Substitutions in a minibinder against a Caenorhabditis Ig-like domain-containing protein

The target was an Ig-like domain-containing protein from Caenorhabditis.

Target sequence: MDFTDHTVGSPVINRSSYFKQDFRLGYKLKLFCEASGSPRPAIVWYHRGVQVDPDHNRTIRNTMHGTTIASYLDIDPSSIGDKGEYECVATNGKGSRVKKFLTDYQY

Starting binder sequence: QFTEEDLEEQERRQFPNPADRRAFRRLRRYAQRRMGVSIDDVGPRQIRRLARRGRRLGITLRQMRRIFRDLFSDFDFEEFERRQ

Structure prediction before any mutation:
């Protein structure tokens, strides 16, 4: 990664779920993304380029501590349509940072 | 909220082979301590640096292929192997 020219205070990812995330159909699919920045970033989740909105099967929980936000995307129960690329995008006024995930179901 | 226990659980699930987990931890530590970055937030040049370090640490190409496939979206491991 070539992050040597990052703007001071722009978002960085501290920790996240790993890129490859397999799930069992009908069971939970959980993704996690933690970012820091000054000001503290907001996190938005995307699936196949479309913003993930919470519904009865999808919840987004955010927790904040200092300059850090941790965001949890929980999909329960999962279905065939939950396969594919996800992104968490951390953004503040100084920039944005993207972490990608690839999910696939087993069986 | 997201505890060390949660991270350890994810790690065990992602890398059920203990040797792969140990190799991953060594690479994560190197990223943190020597490169100053989170292994969860690395780009192509840093990934190549991690791969070279892994070879110096005795991590096999087979192990690194398994680990890197699960960690990184855009790393061409076959190209890296050809350059070795």
């Amino acid at each position: 990664m070539d992050f040597t020219d990052h703007t001071v205070g722009s978002p960085v990812i501290n920790r996240s779920s790993y890129f490859k995330q397999d799930f069992r159909l009908g069971y939970k699919l959980k993704l996690f993304c933690e970012a820091s920045g000054s000001p503290r970033p907001a996190i938005v989740w995307y699936h196949r380029g479309v913003q993930v909105d919470p519904d009865h099967n999808r919840t987004i929980r955010n927790t904040m501590h200092g300059t850090t936000i941790a965001s949890y995307l929980d999909i329960d129960p999962s279905s065939i349509g939950d396969k594919g690329e996800y992104e968490c995008v951390a953004t503040n006024g100084k920039g944005s940072r993207v972490k990608k995930f690839l999910t696939d179901y087993q069986y | 909220q997201f505890t060390e226990e949660d991270l350890e659980e994810q790690e065990r699930r992602q890398f059920p082979n203990p040797a792969d987990r140990r190799a991953f931890r060594r690479l994560r530590r190197y990223a943190q301590r020597r490169m100053g970055v989170s292994i969860d937030d690395v780009g192509p040049r840093q990934i190549r640096r991690l791969a070279r370090r892994g070879r110096r640490l005795g991590i096999t190409l087979r192990q690194m292929r398994r680990i890197f496939r699960d960690l990184f979206s855009d790393f061409d491991f076959e190209e890296f192997e050809r350059r070795q």

All structures and binding effects described here, however plausible, were computed rather than measured.

Round 1 tested D40G. The binder's loop residue D40 lay against target R15 and hydrogen-bonded to the S16 backbone and, through its own backbone, to K99. Predicted binding with D40G worsened sharply. No reliable complex emerged, perhaps because glycine removed the side-chain contacts and loosened the loop.

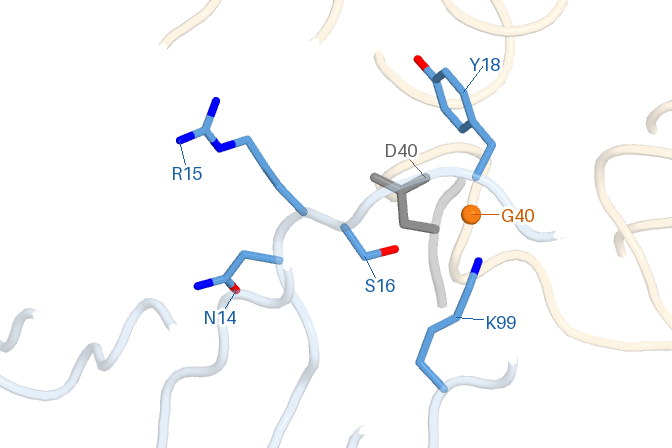
D40G, with the old side chain gray, the new residue orange and target residues, including R15, S16 and K99, blue. The close-ups each come from a single predicted structure, whose polar contacts are dashed; the text follows the consensus of the predictions, so the two can differ.

Round 2 evaluated Q46Y in binder helix 3, where Q46 had no steady target contact. The result was predicted to be a far looser binder than the working design. Its placement was uncertain, and the contacts did not explain the loss.

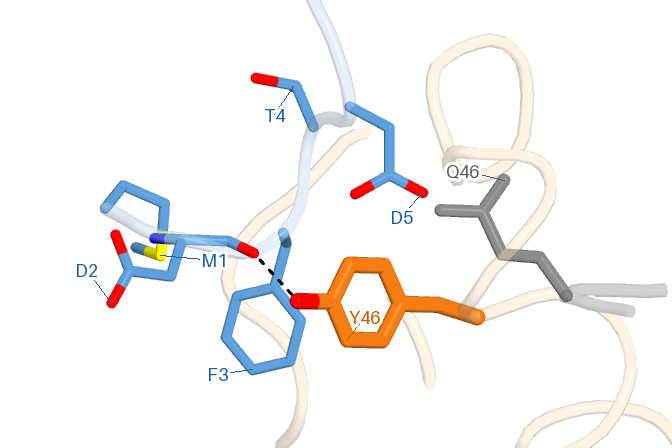
Q46Y with target residues M1 to D5.

Round 3 introduced S73I at a loop serine resting on target F19. In simulations, the variant was predicted to bind less favorably than the working design. It had no dependable pose; a branched hydrophobic side chain may have suited this loop poorly.

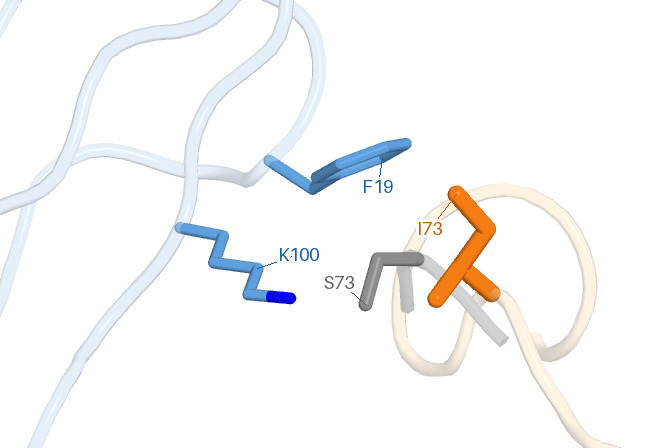
S73I with target F19 and K100.

In round 4, Q14L replaced a helix 1 glutamine that touched target Y18 and hydrogen-bonded to Q21 and the K20 backbone. This binder was a much weaker predicted hit than the working design. It could not be placed reliably, plausibly because leucine's side chain cannot form hydrogen bonds.

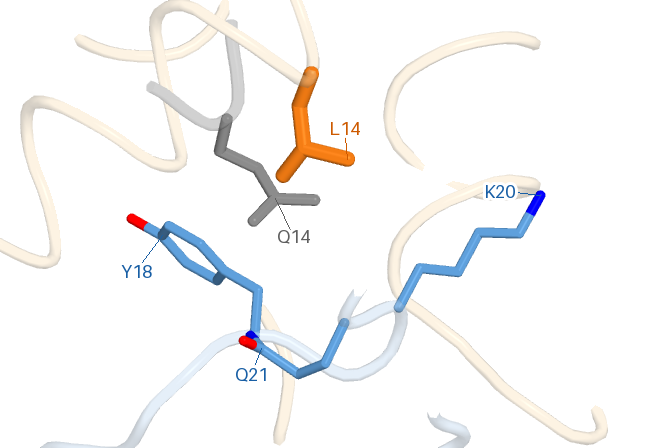
Q14L with target Y18, K20 and Q21.

Round 5 tested D70Y in helix 4, where D70 leaned on target K20 and made backbone-to-backbone hydrogen bonds with F19 and K20. Modelled binding worsened. No clear pose resulted, possibly because the bulky ring disturbed that backbone pairing.

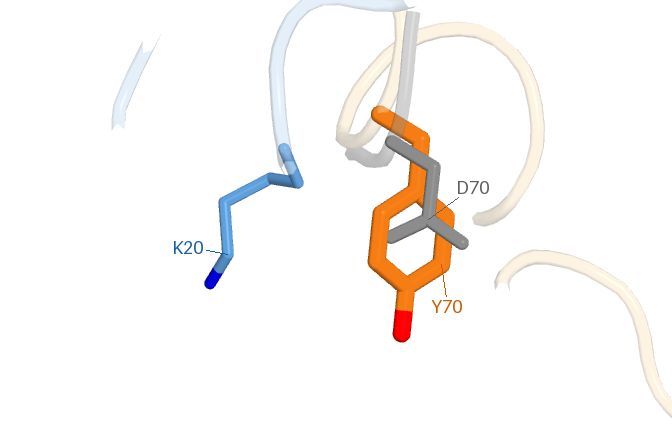
D70Y with target K20.

Round 6 evaluated D70R, replacing the same aspartate beside target F19 and K20. The result was computed to be a looser binder than the working design. R70 kept the old contacts and added a salt bridge to target D22. Binder Q10 and E11 also gained contacts, but binder Q14 lost its hydrogen bond to target Q21, suggesting that a shift along helix 1 offset the new charge pair.

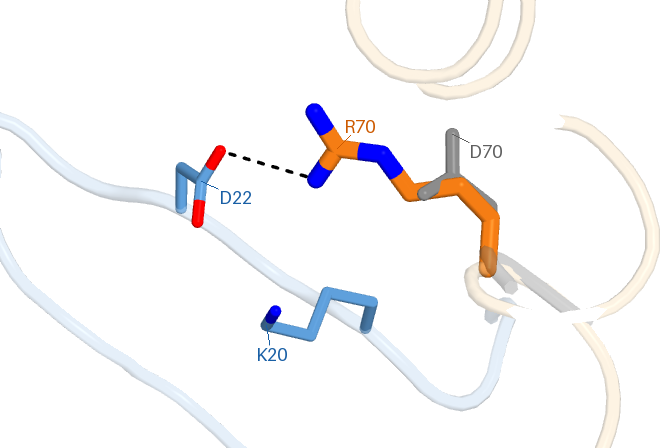
D70R with target K20 and D22.

Round 7 introduced D41N. This loop aspartate touched target I13, hydrogen-bonded to its backbone and formed a salt bridge with R97. The variant was computed to bind far less favorably than the working design. No reliable pose was found, and since asparagine is similar in size, the missing charge was a likely cause.

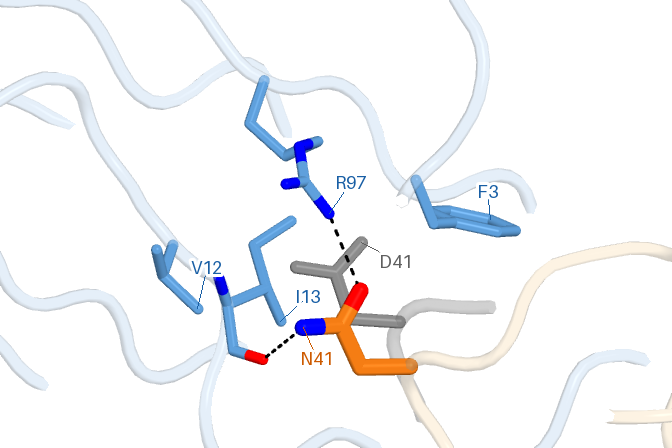
D41N with target V12, I13 and R97.

In round 8, S73D replaced the serine lying against target F19. The binder was a far weaker predicted hit than the working design. Its position was unresolved; a charge on so short a side chain may have sat badly beside the aromatic ring.

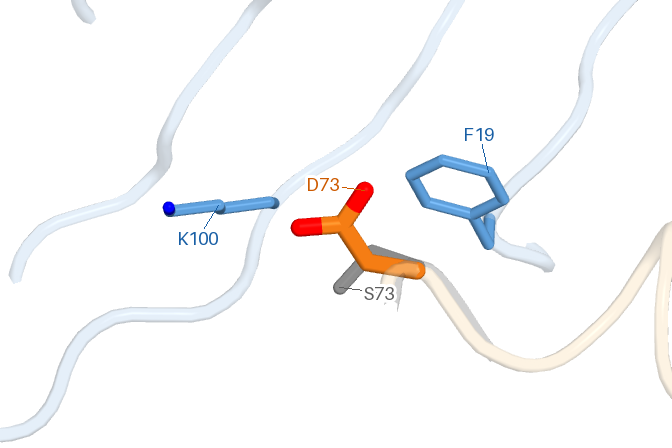
S73D with target F19 and K100.

Round 9 tested L71F at a helix 4 leucine in contact with target Y18. Predicted binding worsened greatly. The complex was poorly defined, perhaps because the larger, rigid ring did not fit.

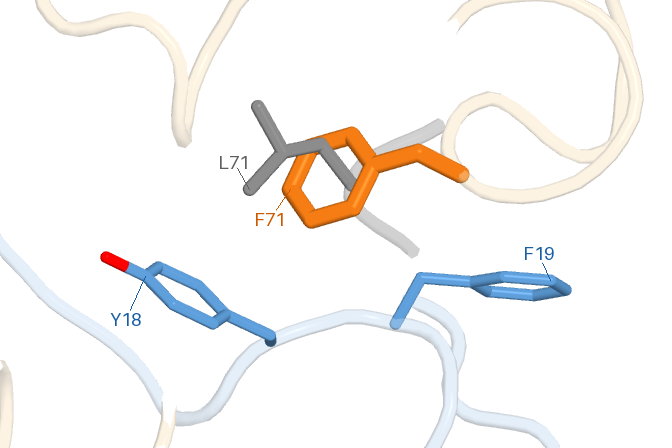
L71F with target Y18 and F19.

Round 10 evaluated D40H with D41G, replacing the aspartates that together engaged target I13, R15, S16, R97 and K99. The result was predicted to be a looser binder than the working design. H40 lay against target R15 and Y18 and kept the backbone bond to K99, while G41 made only a backbone hydrogen bond to target R97. Binder Q10 gained contacts as Q14 lost both hydrogen bonds. The penalty was smaller than for D40G or D41N, so the rearrangement may have partly compensated for the lost charges.

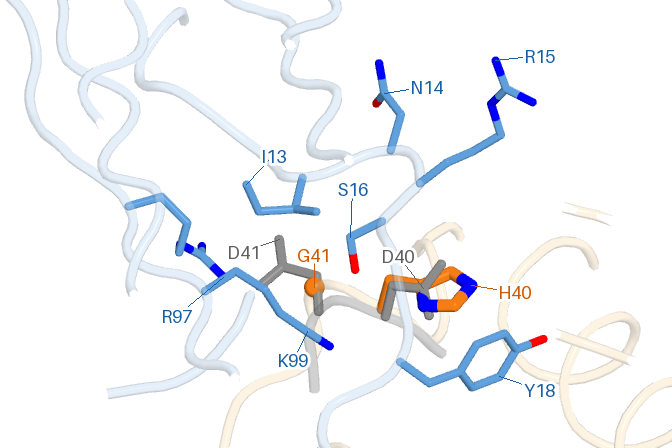
D40H and D41G with target I13, R15, Y18, R97 and K99.

Round 11 combined Q10L in helix 1 with G43S in a loop. Q10 only grazed target S17 and Y18, and G43 had no lasting contact. In simulations, the variant was predicted to bind much less favorably than the working design. It lacked a dependable pose, and this round could not separate the two substitutions.

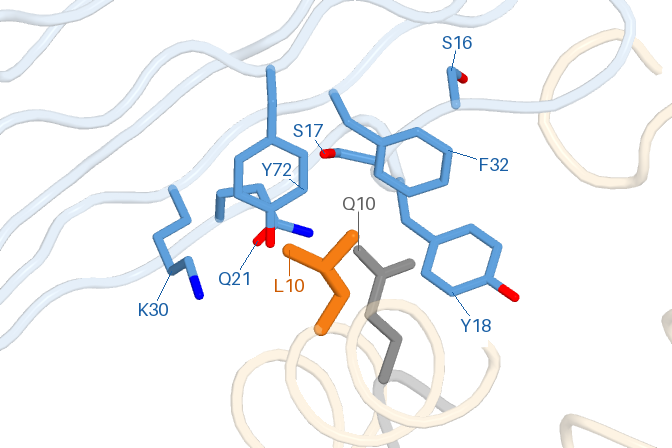
Q10L with target S17, Y18, Q21 and F32.

In round 12, Q10K alone replaced that glutamine near target S17 and Y18. The binder was a far weaker computed hit than the working design. No convincing pose emerged. Glutamine's faint contacts did not explain this, although lysine may have been unwelcome on a target face rich in basic residues.

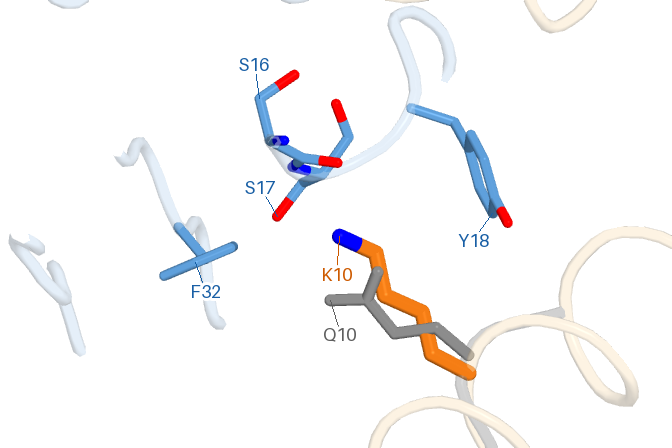
Q10K, laid onto the earlier design's pose, with target S16, S17, Y18 and F32.

Round 13 tested S73E, again at the serine against target F19. Predicted binding improved, and the variant became the working design. E73 kept the F19 contact and formed a salt bridge with target K100, despite approaching the like-charged target E85. Binder D40 also settled against target S16. Glutamate probably carried its charge out to the lysine more easily than the shorter aspartate, while isoleucine had none to offer.

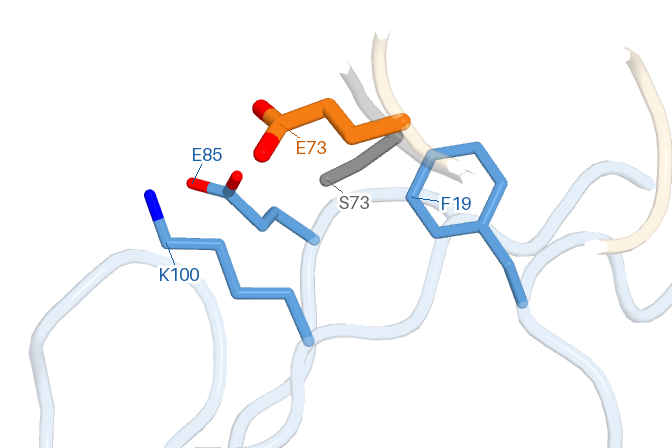
S73E with target F19, E85 and K100.

Round 14 evaluated G43S by itself, at the loop glycine with no steady target contact. The result was predicted to be about as tight a binder as the working design and was not kept. Serine made no steady contact either. This pointed to Q10L as the likely problem in round 11, although the background now included E73.

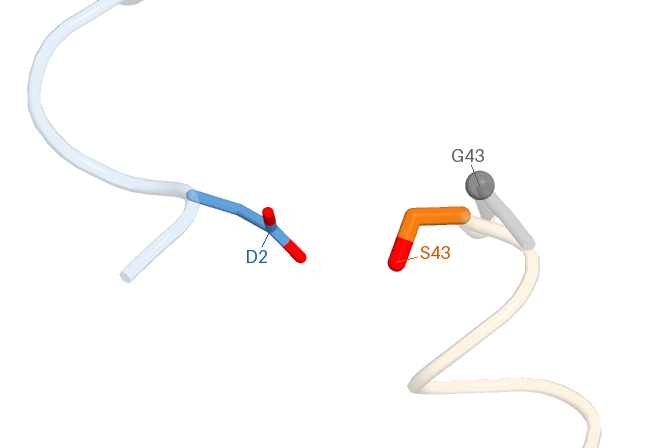
G43S with target D2.

Round 15 paired F15G with D41E. The loop residue F15 rested on target Y18, and D41 engaged target I13 and R97. The variant was computed to bind far less favorably than the working design. It could not be placed with confidence; losing the aromatic contact, lengthening the acidic side chain or both could have been responsible.

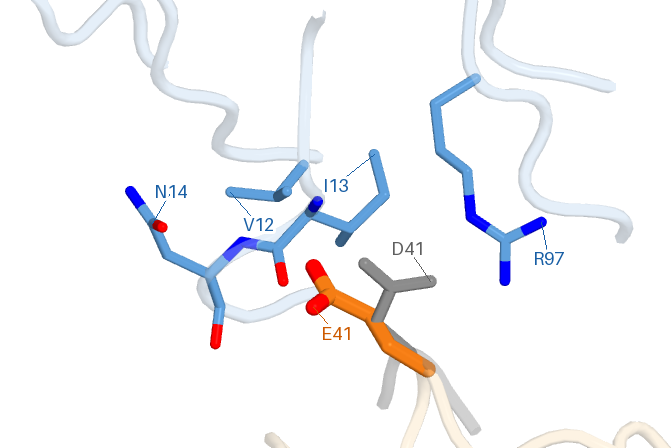
D41E, laid onto the earlier design's pose, with target I13, N14 and R97.

In round 16, Q14Y replaced the glutamine contacting target Y18, K20 and Q21. The binder was a predicted hit comparable to the working design, which stayed unchanged. Y14 preserved those contacts, lay against target Q21 and hydrogen-bonded to the D22 backbone, while other contacts came and went. Unlike leucine, tyrosine can still hydrogen-bond, which may explain why it was tolerated.

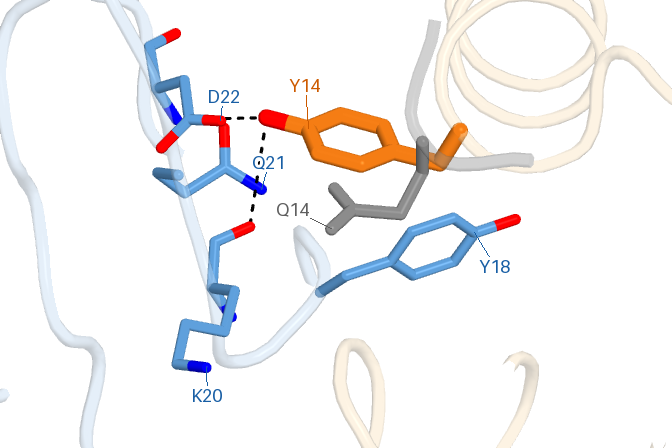
Q14Y with target Y18, K20, Q21 and D22.

Round 17 tested Q14Y with D70R, replacing residues that between them contacted target Y18 through Q21. Modelled binding improved, and both substitutions joined the working design. Y14 lay across target Y18, Q21 and D22, hydrogen-bonding to Q21 and the D22 backbone. R70 kept the backbone pairing, touched target Y18 and K20, added a hydrogen bond to the K20 backbone and formed a salt bridge with D22. Binder L7 and Q10 gained contacts too. Neither substitution had helped alone, so they may have cooperated around target D22, though D70R had been tried singly only without E73.

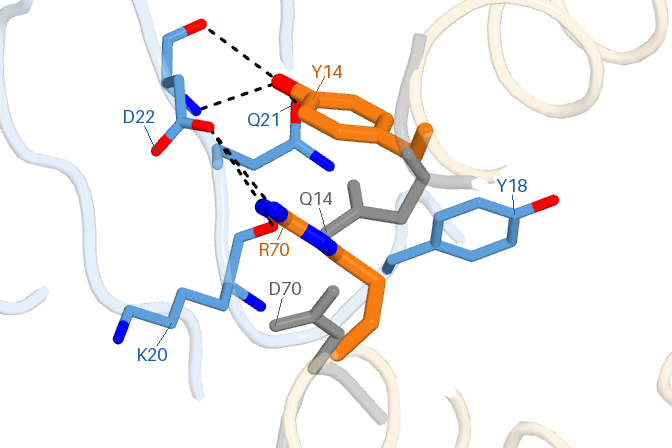
Q14Y and D70R with target Y18, K20, Q21 and D22.

Round 18 evaluated Q10K with F72Q. Q10 now lay against target S17 and Y18 and hydrogen-bonded to Q21 and the Y18 backbone, while the loop residue F72 only brushed target F19. The result was predicted to be a much looser binder than the working design. No reliable complex formed. Round 12 made lysine the likelier cause, but F72Q could have contributed.

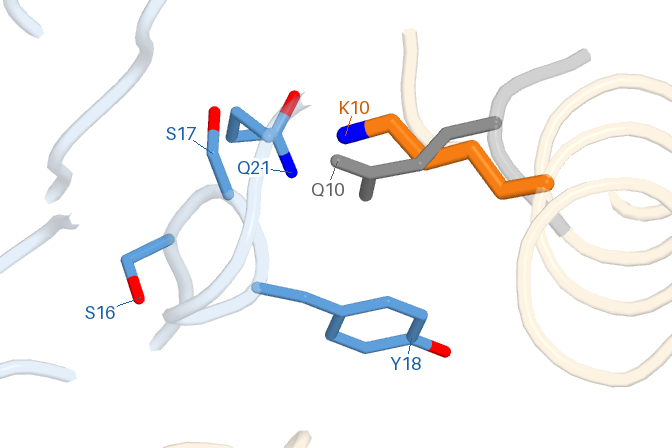
Q10K with target S16, S17, Y18 and Q21.

Round 19 introduced F24I in helix 2, where F24 rested against target Y18. In simulations, the variant was predicted to bind more favorably than the working design, which it replaced. I24 scarcely reached Y18, and binder E73 lost its salt bridge to target K100, so the contacts did not explain the gain.

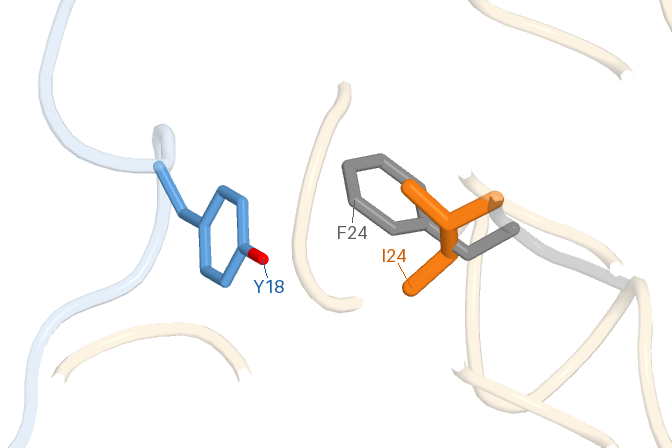
F24I with target Y18.

The best design overall carried Q14Y, F24I, D70R and S73E. Its interface was modelled with confidence, and it was predicted to bind far better than the starting design.

Final binder sequence: QFTEEDLEEQERRYFPNPADRRAIRRLRRYAQRRMGVSIDDVGPRQIRRLARRGRRLGITLRQMRRIFRRLFEDFDFEEFERRQ

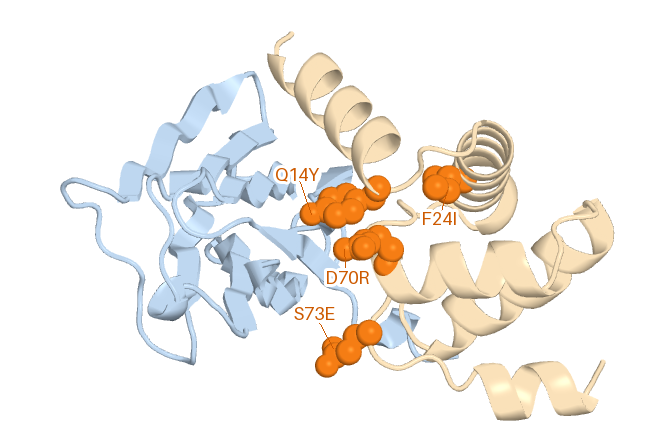
The final complex, with the target pale blue, the binder pale orange and the side chains changed from the start as orange spheres.

Overall, the predictions favored a binder that surrounded target Y18 and bonded to the stretch running from it to D22. Binder Q10, Y14, F15, R70 and L71 filled this role. Position 10 did best as a neutral, polar glutamine and position 71 as leucine, while a hydrogen-bonding tyrosine at 14 and an arginine at 70 helped when introduced together. Position 24 did better with isoleucine than phenylalanine, despite touching the target less. A second anchor favored short acidic side chains at binder 40 and 41, facing target I13 to S16, R97 and K99. Binder position 73 favored glutamate against target F19, although its salt bridge did not persist. Binder E4 and D6 paired with target R15 and K30, and binder F2, T3 and L7 covered target F32 and Y72, but these positions were not varied.

The predictions disfavored removing either anchoring aspartate, and they argued against lysine and probably leucine at binder position 10, leucine at 14, tyrosine at 46 or 70, phenylalanine at 71, and isoleucine or aspartate at 73.